# Designing a nanobody against a DUF5678 domain

A helical phenylalanine, touched by three binder side chains, marks this site on a DUF5678 domain-containing protein from an Acidobacteriota bacterium. Every structure and outcome here comes from computer prediction, with no laboratory measurement behind it.

Target sequence: MSAEQKTRLAAELDYYAAHKREWLKEHCEKYVVIQDDNVLGFYASFEAAFRAGVGAFGVGRDFLVQQVLEHEPVYFVY

Starting nanobody: QVKLQESGGGLVQPGESLTLSCAVSVRVSSLYRLGWYRQAPGKQREMVASITSGGSTDYLDSVKGRFTVSRDNTKNTVKLQMNSLKPEDTAIYYCNAVEMKRNYYGAYWGQGTQVTVSS

Backbone model:
């Protein structure tokens, strides 16, 4: 019932938020790949990160690619 | 929530054609990239075709000239036209969407549709 309405990648975003401060020390501006609470690694570009995620998690499994930034971009409703 | 649902798979003879369709629950024009991946038993998964929000396409070399990816912004679908099918094209085909939000990307997948080309 409520599981179908959960935001996809919510767990991954929470995991990133909990570890961001430590990751900024050595991985600033790199792209981290996360599925559930599994961190695949840190990559120099989105495409490298995405390819690694597909390779490791296979097709059919959602994953997060998050750039490690001290301040995330702010989006305004236009 | 991005939801993806593939359809159009089936059993065909070599040389025949199939059209795969993927219904997407959000505006396809808002997605960073849409595409099709495939995986056969005992083989590595591979990107088959992709299309960006700007309309640029990319194809696996072995399907160039035979497969065409397209999207319909009005119907919120992405399609894969597969012509001149070969037994080597037998696989589960997955629709993939990449959504960009702020400074992160979500990679989302459908459940897959089986394409079987008889040998």
């Amino acid at each position: 019932m409520s599981a179908e309405q959960k935001t996809r990648l919510a767990a991954e975003l929470d995991y990133y938020a909990a570890h961001k401060r430590e990751w900024l020390k050595e991985h600033c501006e790199k792209y981290v790949v996360i599925q559930d609470d599994n961190v695949l690694g840190f990559y120099a570009s989105f495409e490298a990160a995405f390819r690694a995620g597909v390779g490791a998690f296979g097709v059919g499994r959602d994953f997060l690619v998050q750039q490690v930034l001290e301040h995330e971009p702010v989006y305004f409703v236009y | 929530q991005v939801k993806l649902q593939e359809s159009g798979g089936g059993l065909v003879q070599p040389g025949e054609s199939l059209t795969l369709s993927c219904a997407v629950s959000v505006r396809v024009s808002s997605l960073y990239r849409l595409g099709w991946y495939r995986q056969a038993p005992g083989k590595q998964r591979e990107m088959v075709a992709s299309i960006t929000s700007g309309g640029s396409t990319d194809y696996l070399d072995s399907v160039k000239g035979r497969f065409t990816v397209s999207r319909d912004n009005t119907k919120n679908t992405v399609k894969l036209q597969m012509n001149s099918l070969k037994p080597e094209d037998t696989a589960i085909y997955y629709c993939n969407a990449v959504e960009m939000k702020r400074n992160y990307y979500g990679a989302y997948w459908g459940q897959g549709t089986q394409v079987t080309v008889s040998s």

Numbering is sequential along each chain, not an antibody scheme. The nanobody's CDR3 loop pairs backbone to backbone with a target strand, CDR1 meets the target's Phe46 and Glu47, and framework residues cover its Val54 and Val59. Each variant alters the incumbent, the best design so far, and is compared with it. A replacement is carried forward only where stated.

## Y108E

The binder's Tyr108, in CDR3, rests against the target's Arg8, Leu9 and Asp62. Can glutamate take its place?

Prediction: The variant underperforms severely in silico, and no reliable binding arrangement emerges. Glutamate probably covers Leu9 poorly and may repel Asp62.

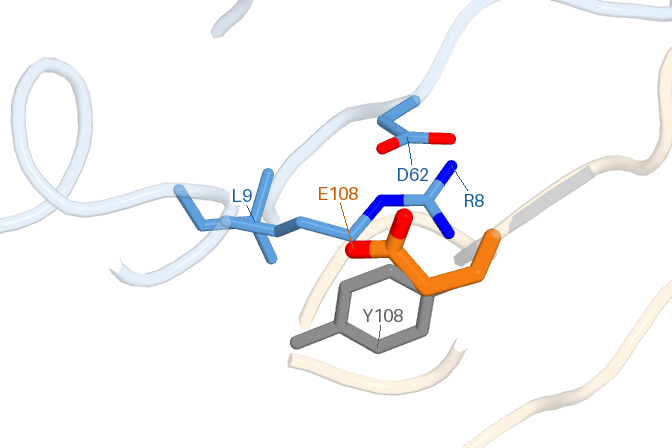
Y108E is overlaid on the earlier pose beside target Arg8, Leu9 and Asp62, with the old side chain gray, the new one orange and target residues blue. Here and below, any dashes link polar atoms that lie close in one sampled model; a bond that most other predictions lack is treated as absent in the text.

## R33Y

In CDR1, the binder's Arg33 forms a salt bridge with the target's Glu47. What happens with tyrosine?

Prediction: Affinity is expected to fall, and the binder's placement becomes uncertain. The likely cost is the charge pair, which a neutral ring cannot form.

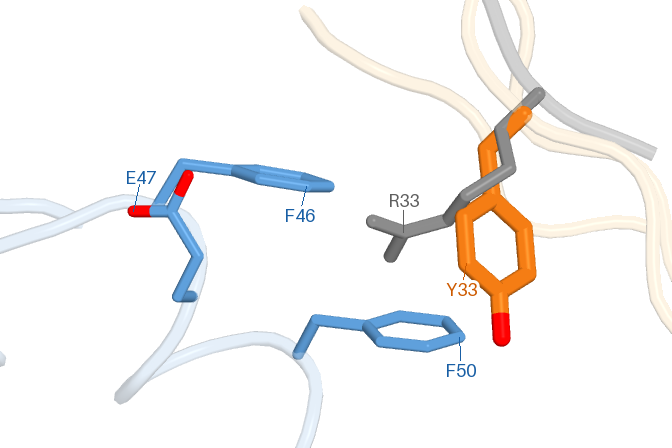
R33Y is shown with target Phe46, Glu47 and Phe50.

## Y108L

Can leucine stand in for the binder's Tyr108 against the target's Arg8, Leu9 and Asp62?

Prediction: The variant roughly ties in silico, so the incumbent stays. Leucine touches the same residues, suggesting that nonpolar packing suffices without a ring or hydroxyl.

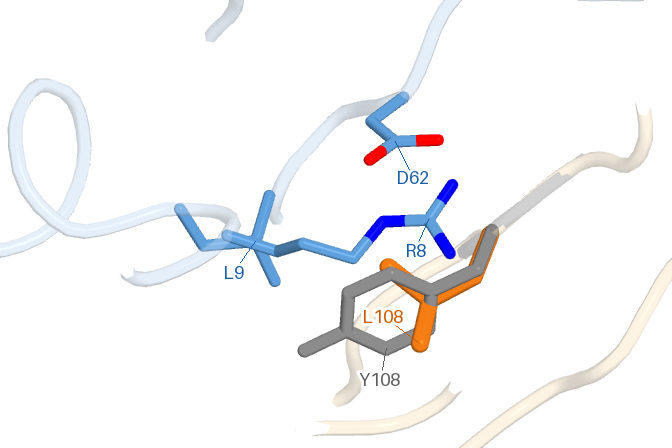
Y108L is shown with target Arg8, Leu9 and Asp62.

## R102G

The binder's Arg102, in CDR3, lies against the target's Tyr75 and makes a backbone hydrogen bond to it. What does glycine do here?

Prediction: The replacement is predicted to stabilize the complex, and this variant becomes the incumbent. Gly102 only grazes the target's Pro73 and Tyr75. The binder's Asn103 and Tyr105 gain packing on the target's Gln67 and Val65 respectively, while its Tyr104 loses contact with Gln66. Glycine's flexibility may let the loop settle along the strand.

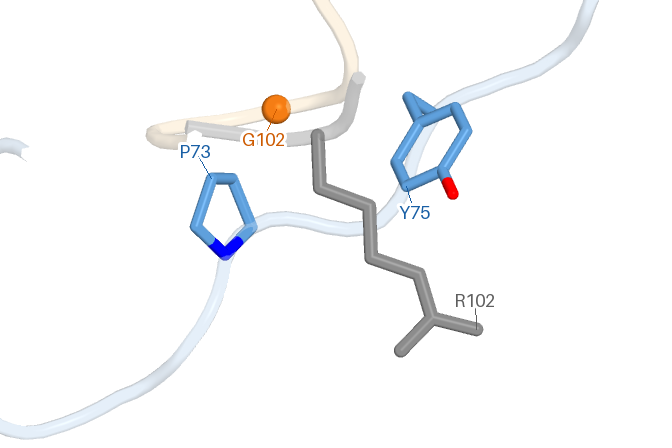
R102G is shown with target Pro73 and Tyr75.

## N103G

The binder's Asn103 pairs its backbone with the target's Gln67, hydrogen-bonds to Gln67 and Glu72, and packs against Gln67, Leu69 and Pro73. How does glycine fare here?

Prediction: A sharp reduction in affinity is expected. The backbone still pairs with Gln67 and adds a bond to the target's Gln66, but the side-chain contacts vanish. They probably anchor the loop.

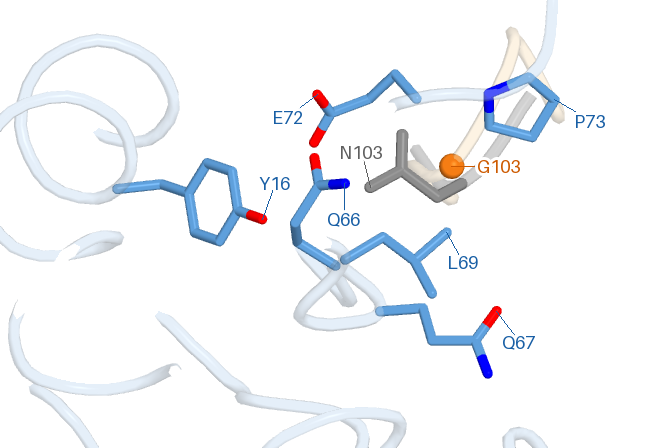
N103G is shown with target Gln66, Gln67, Leu69, Glu72 and Pro73.

## R33V

What if small, nonpolar valine replaces the binder's Arg33, the salt-bridge partner of the target's Glu47?

Prediction: The complex is predicted to be greatly destabilized. Val33 makes no lasting contact with the target, presumably lacking both the reach and the charge.

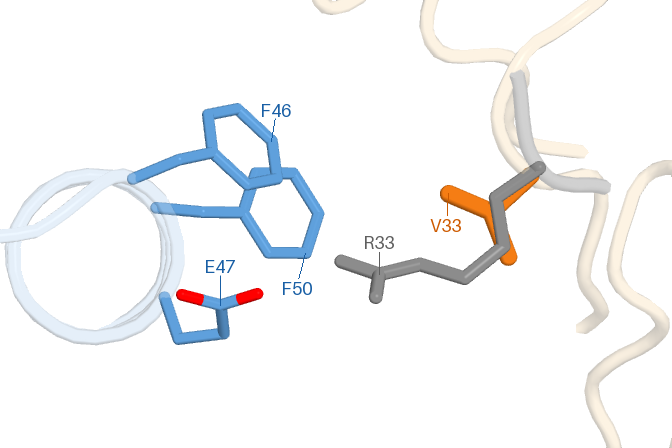
R33V is shown with target Phe46, Glu47 and Phe50.

## V98H

The binder's Val98, in CDR3, nestles against the target's Phe46 and Phe50. Does histidine suit that spot?

Prediction: This variant underperforms badly in silico, with no dependable model of the complex. A larger, polar ring probably fits poorly against the phenylalanines.

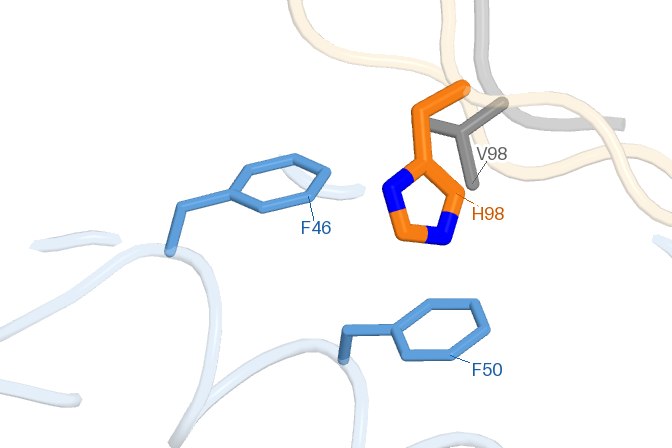
V98H is shown with target Phe46 and Phe50.

## Y32W

The binder's Tyr32, in CDR1, also leans on the target's Phe46. What does a bigger aromatic side chain do?

Prediction: Tryptophan is expected to reduce affinity. It still touches Phe46 and finds no new partner, so the contacts leave the decline unexplained.

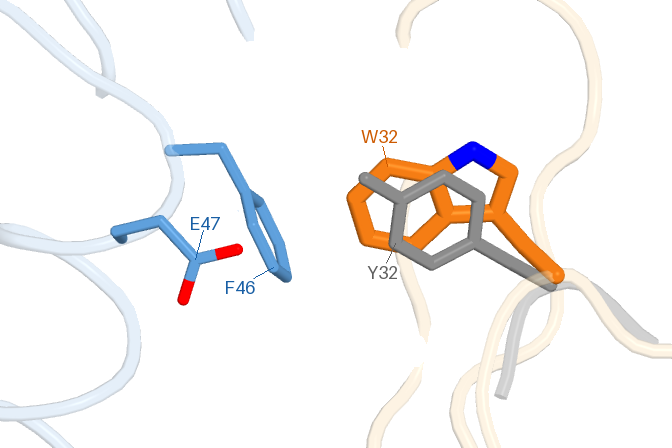
Y32W is shown with target Phe46 and Glu47.

## R33H

Can histidine substitute for the binder's Arg33 in its salt bridge with the target's Glu47?

Prediction: In silico, it underperforms the incumbent. His33 merely brushes the target's Phe46, and the bridge is gone. Histidine is shorter and mostly uncharged at neutral pH, which likely accounts for the loss.

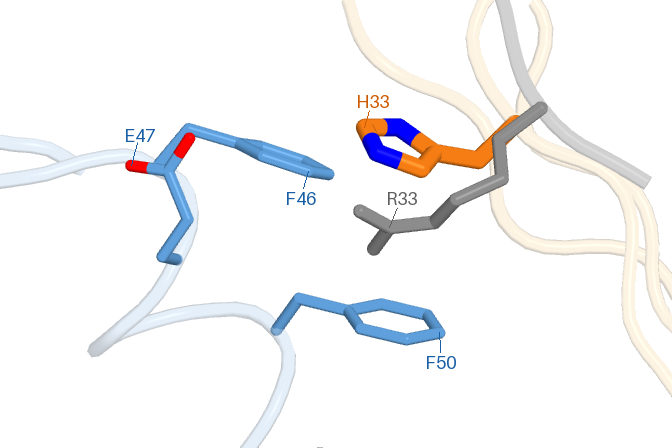
R33H is shown with target Phe46, Glu47 and Phe50.

## Y108W

In the incumbent, the binder's Tyr108 packs only against the target's Leu9. How does tryptophan compare?

Prediction: The replacement is predicted to destabilize the complex, although Trp108 touches the target's Arg8 as well as Leu9. Extra contact does not guarantee a better fit, and the double ring may be too bulky.

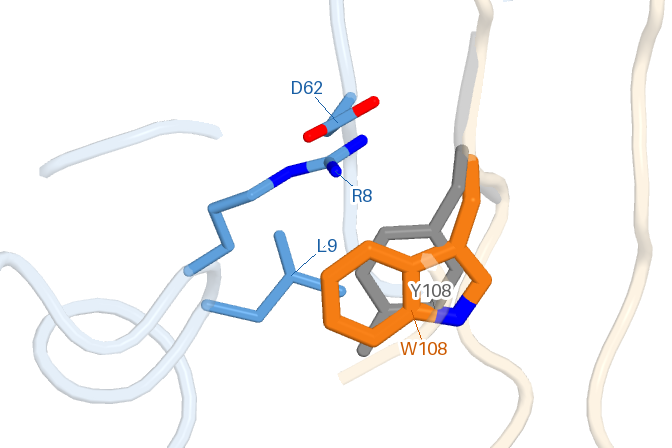
Y108W is shown with target Arg8, Leu9 and Asp62.

## Y105D

The binder's Tyr105, in CDR3, packs against the target's Tyr31, Phe46 and Val65 and pairs its backbone with Val65. What follows from aspartate?

Prediction: Expected affinity drops steeply, and the model settles on no convincing arrangement. A short, charged side chain probably cannot cover this largely nonpolar patch.

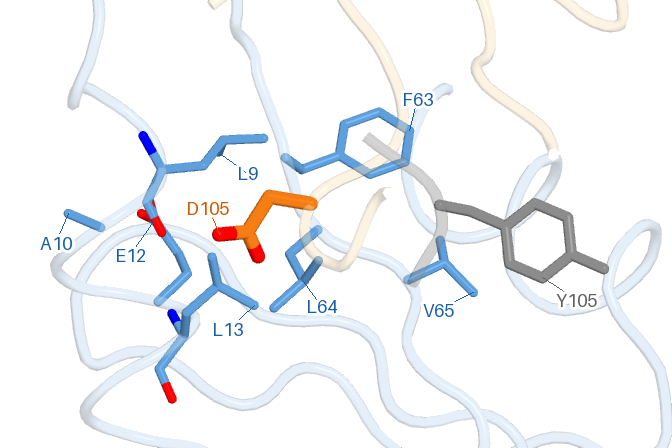
Y105D is overlaid on the earlier pose near target Leu13, Phe63, Leu64 and Val65.

## G106R

The binder's Gly106, in CDR3, only skims the target's Leu9 and Phe63. What happens when it becomes arginine?

Prediction: The variant heavily underperforms in silico. Arg106 just grazes the target's Gln5. The binder's Asn103 and Tyr104 gain contacts with the target's Gln66, but its Ala107 loses backbone pairing with Phe63. In the framework, the binder's Arg45 and Tyr94 lose packing on the target's Val54 and Gly60 respectively. The added bulk seems to push the loop out of place.

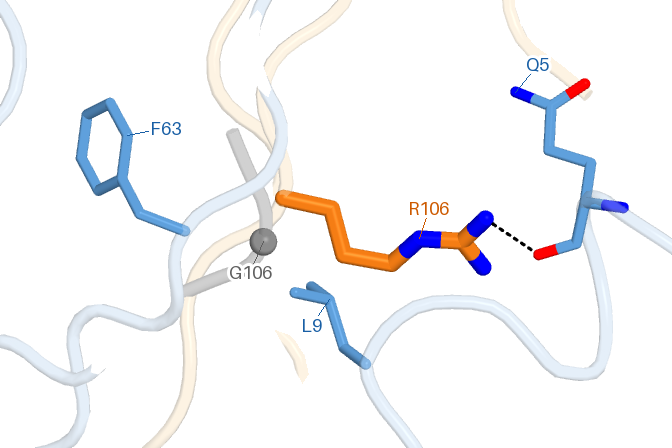
G106R is shown with target Gln5, Leu9 and Phe63.

## Y105N

Can neutral asparagine replace the binder's Tyr105 against the target's Tyr31, Phe46 and Val65?

Prediction: Strong destabilization is predicted, and the binding geometry is unresolved. Since an uncharged residue also fares poorly, the missing ring is a likelier cause than charge alone.

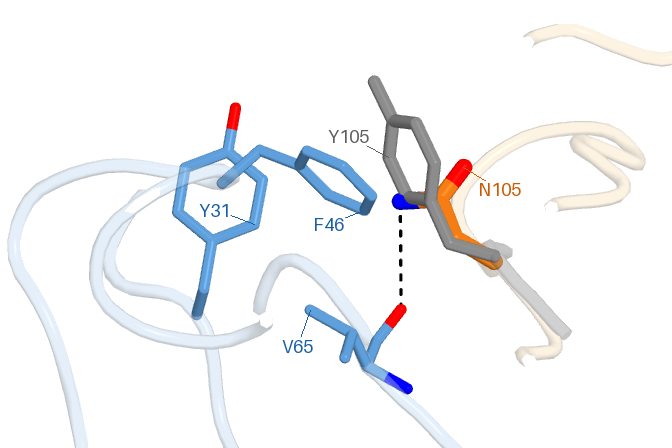
Y105N is shown with target Tyr31, Phe46 and Val65.

## Y104R

The binder's Tyr104, in CDR3, sits against the target's Leu13 and Leu64. How does arginine do there?

Prediction: Arginine is expected to enhance affinity, and the new incumbent is R102G/Y104R. Arg104 keeps the contact with Leu13 and trades Leu64 for the target's Gln66, while the binder's Asn103 stops packing on Gln67. No salt bridge appears. Arginine's nonpolar stem and polar tip may suit this mixed surface.

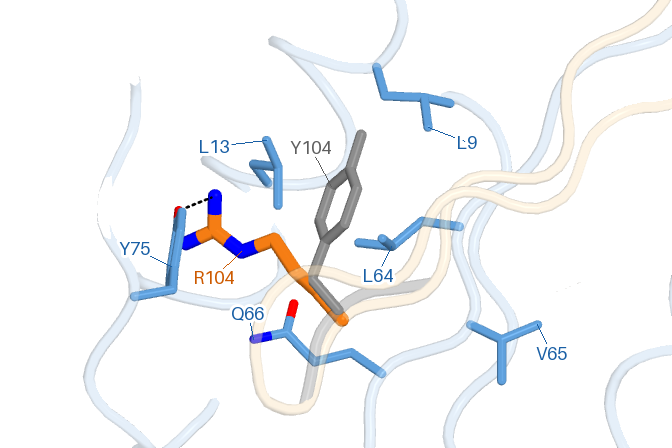
Y104R is shown with target Leu13, Leu64 and Gln66.

## Y105K

Lysine also has a long stem and a charged tip. Can it replace the binder's Tyr105 on the target's Tyr31, Phe46 and Val65?

Prediction: It underperforms by a wide margin in silico, with no trustworthy placement. A flexible chain apparently cannot match a flat ring here.

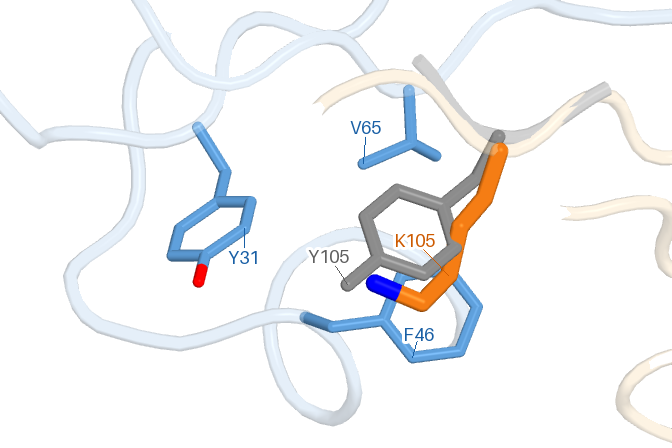
Y105K is shown with target Tyr31, Phe46 and Val65.

## Y105D with R102G/Y104R

The binder's Tyr105 still touches the target's Tyr31, Phe46 and Val65. How does aspartate fare now that arginine is its neighbor?

Prediction: Again the complex is predicted to be much less stable, with no reliable structure. The adjacent arginine does not appear to make up for the lost ring.

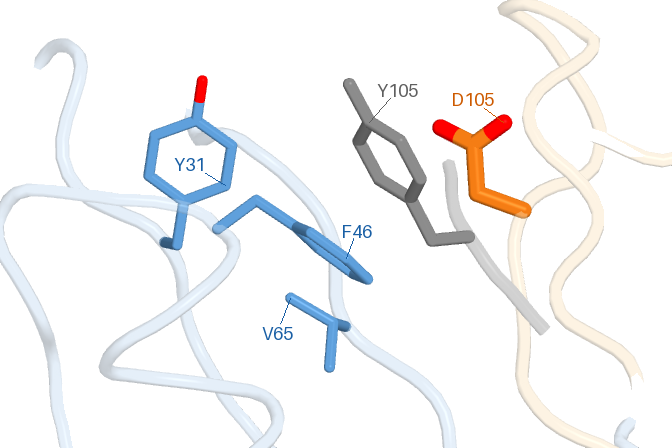
Y105D is overlaid on the earlier pose beside target Tyr31, Phe46 and Val65.

## A107K

The binder's Ala107, in CDR3, packs against the target's Phe50 and Phe63 and pairs its backbone with Phe63. What does lysine do?

Prediction: A large loss of affinity is expected, and the binder finds no well-defined position. A long, charged side chain probably crowds this nonpolar space.

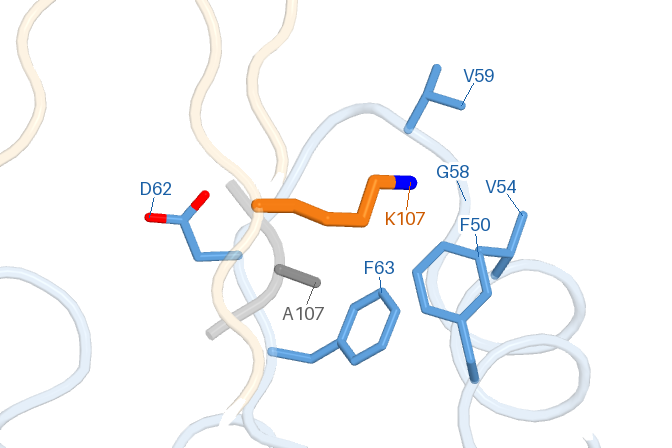
A107K is shown with target Phe50, Val54, Val59 and Phe63.

## N103D

The binder's Asn103 hydrogen-bonds to the target's Glu72 and Gln67 backbone and touches Leu69 and Pro73. Is similarly shaped aspartate equivalent?

Prediction: Aspartate underperforms in silico. It keeps the packing and backbone pairing and gains bonds to the target's Gln66, which the binder's Arg104 no longer touches. The side-chain bonds to Gln67 and Glu72 disappear. As with glycine, losing the amide's hydrogen-bond donor is a likely cause, and the negative charge may also repel Glu72.

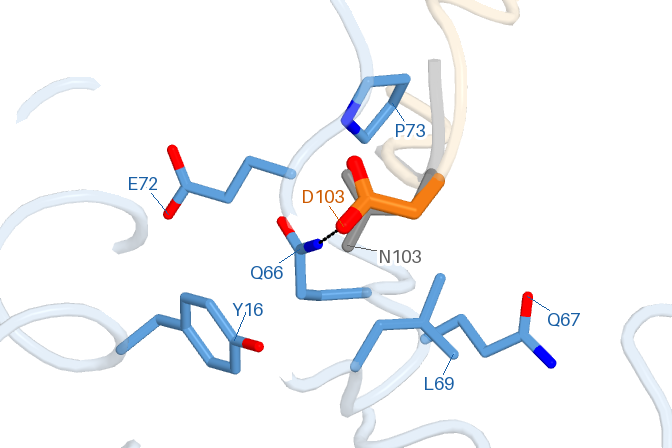
N103D is shown with target Gln66, Gln67, Leu69, Glu72 and Pro73.

## The resulting design

The best design is R102G/Y104R. It far outperforms the starting nanobody in silico, and its interface is modelled with confidence.

Final sequence: QVKLQESGGGLVQPGESLTLSCAVSVRVSSLYRLGWYRQAPGKQREMVASITSGGSTDYLDSVKGRFTVSRDNTKNTVKLQMNSLKPEDTAIYYCNAVEMKGNRYGAYWGQGTQVTVSS

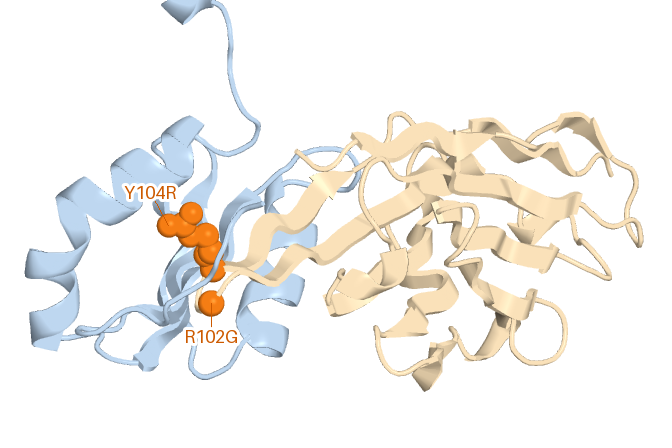
The final complex shows the target in pale blue and the binder in pale orange, with side chains that differ from the start as orange spheres.

## What this target wants from a binder

The predictions favor a CDR3 that pairs its backbone with the target's Phe63, Val65 and Gln67. Along that loop, they favor tyrosine at binder position 105 against the target's Tyr31 and Phe46, and small nonpolar residues, Val98 and Ala107, against its Phe50. Glycine is preferred to arginine at binder positions 102 and 106, while arginine is preferred to tyrosine at 104.

They also favor specific polar partners: the binder's Arg33 for the target's Glu47, and its Asn103 for the target's Glu72 and Gln67 backbone. Binder position 108 accepts tyrosine, or leucine as tried in the starting design. The binder's framework residues Tyr37, Arg45, Tyr94 and Trp109 cover the target around Val54 and Val59, though their individual importance is untested.

The changes to avoid in the binder, according to the predictions, are charged or small polar residues at 105, histidine at 98, lysine at 107, glutamate at 108, tryptophan at 32 or 108, and loss of the charge at 33 or the amide at 103.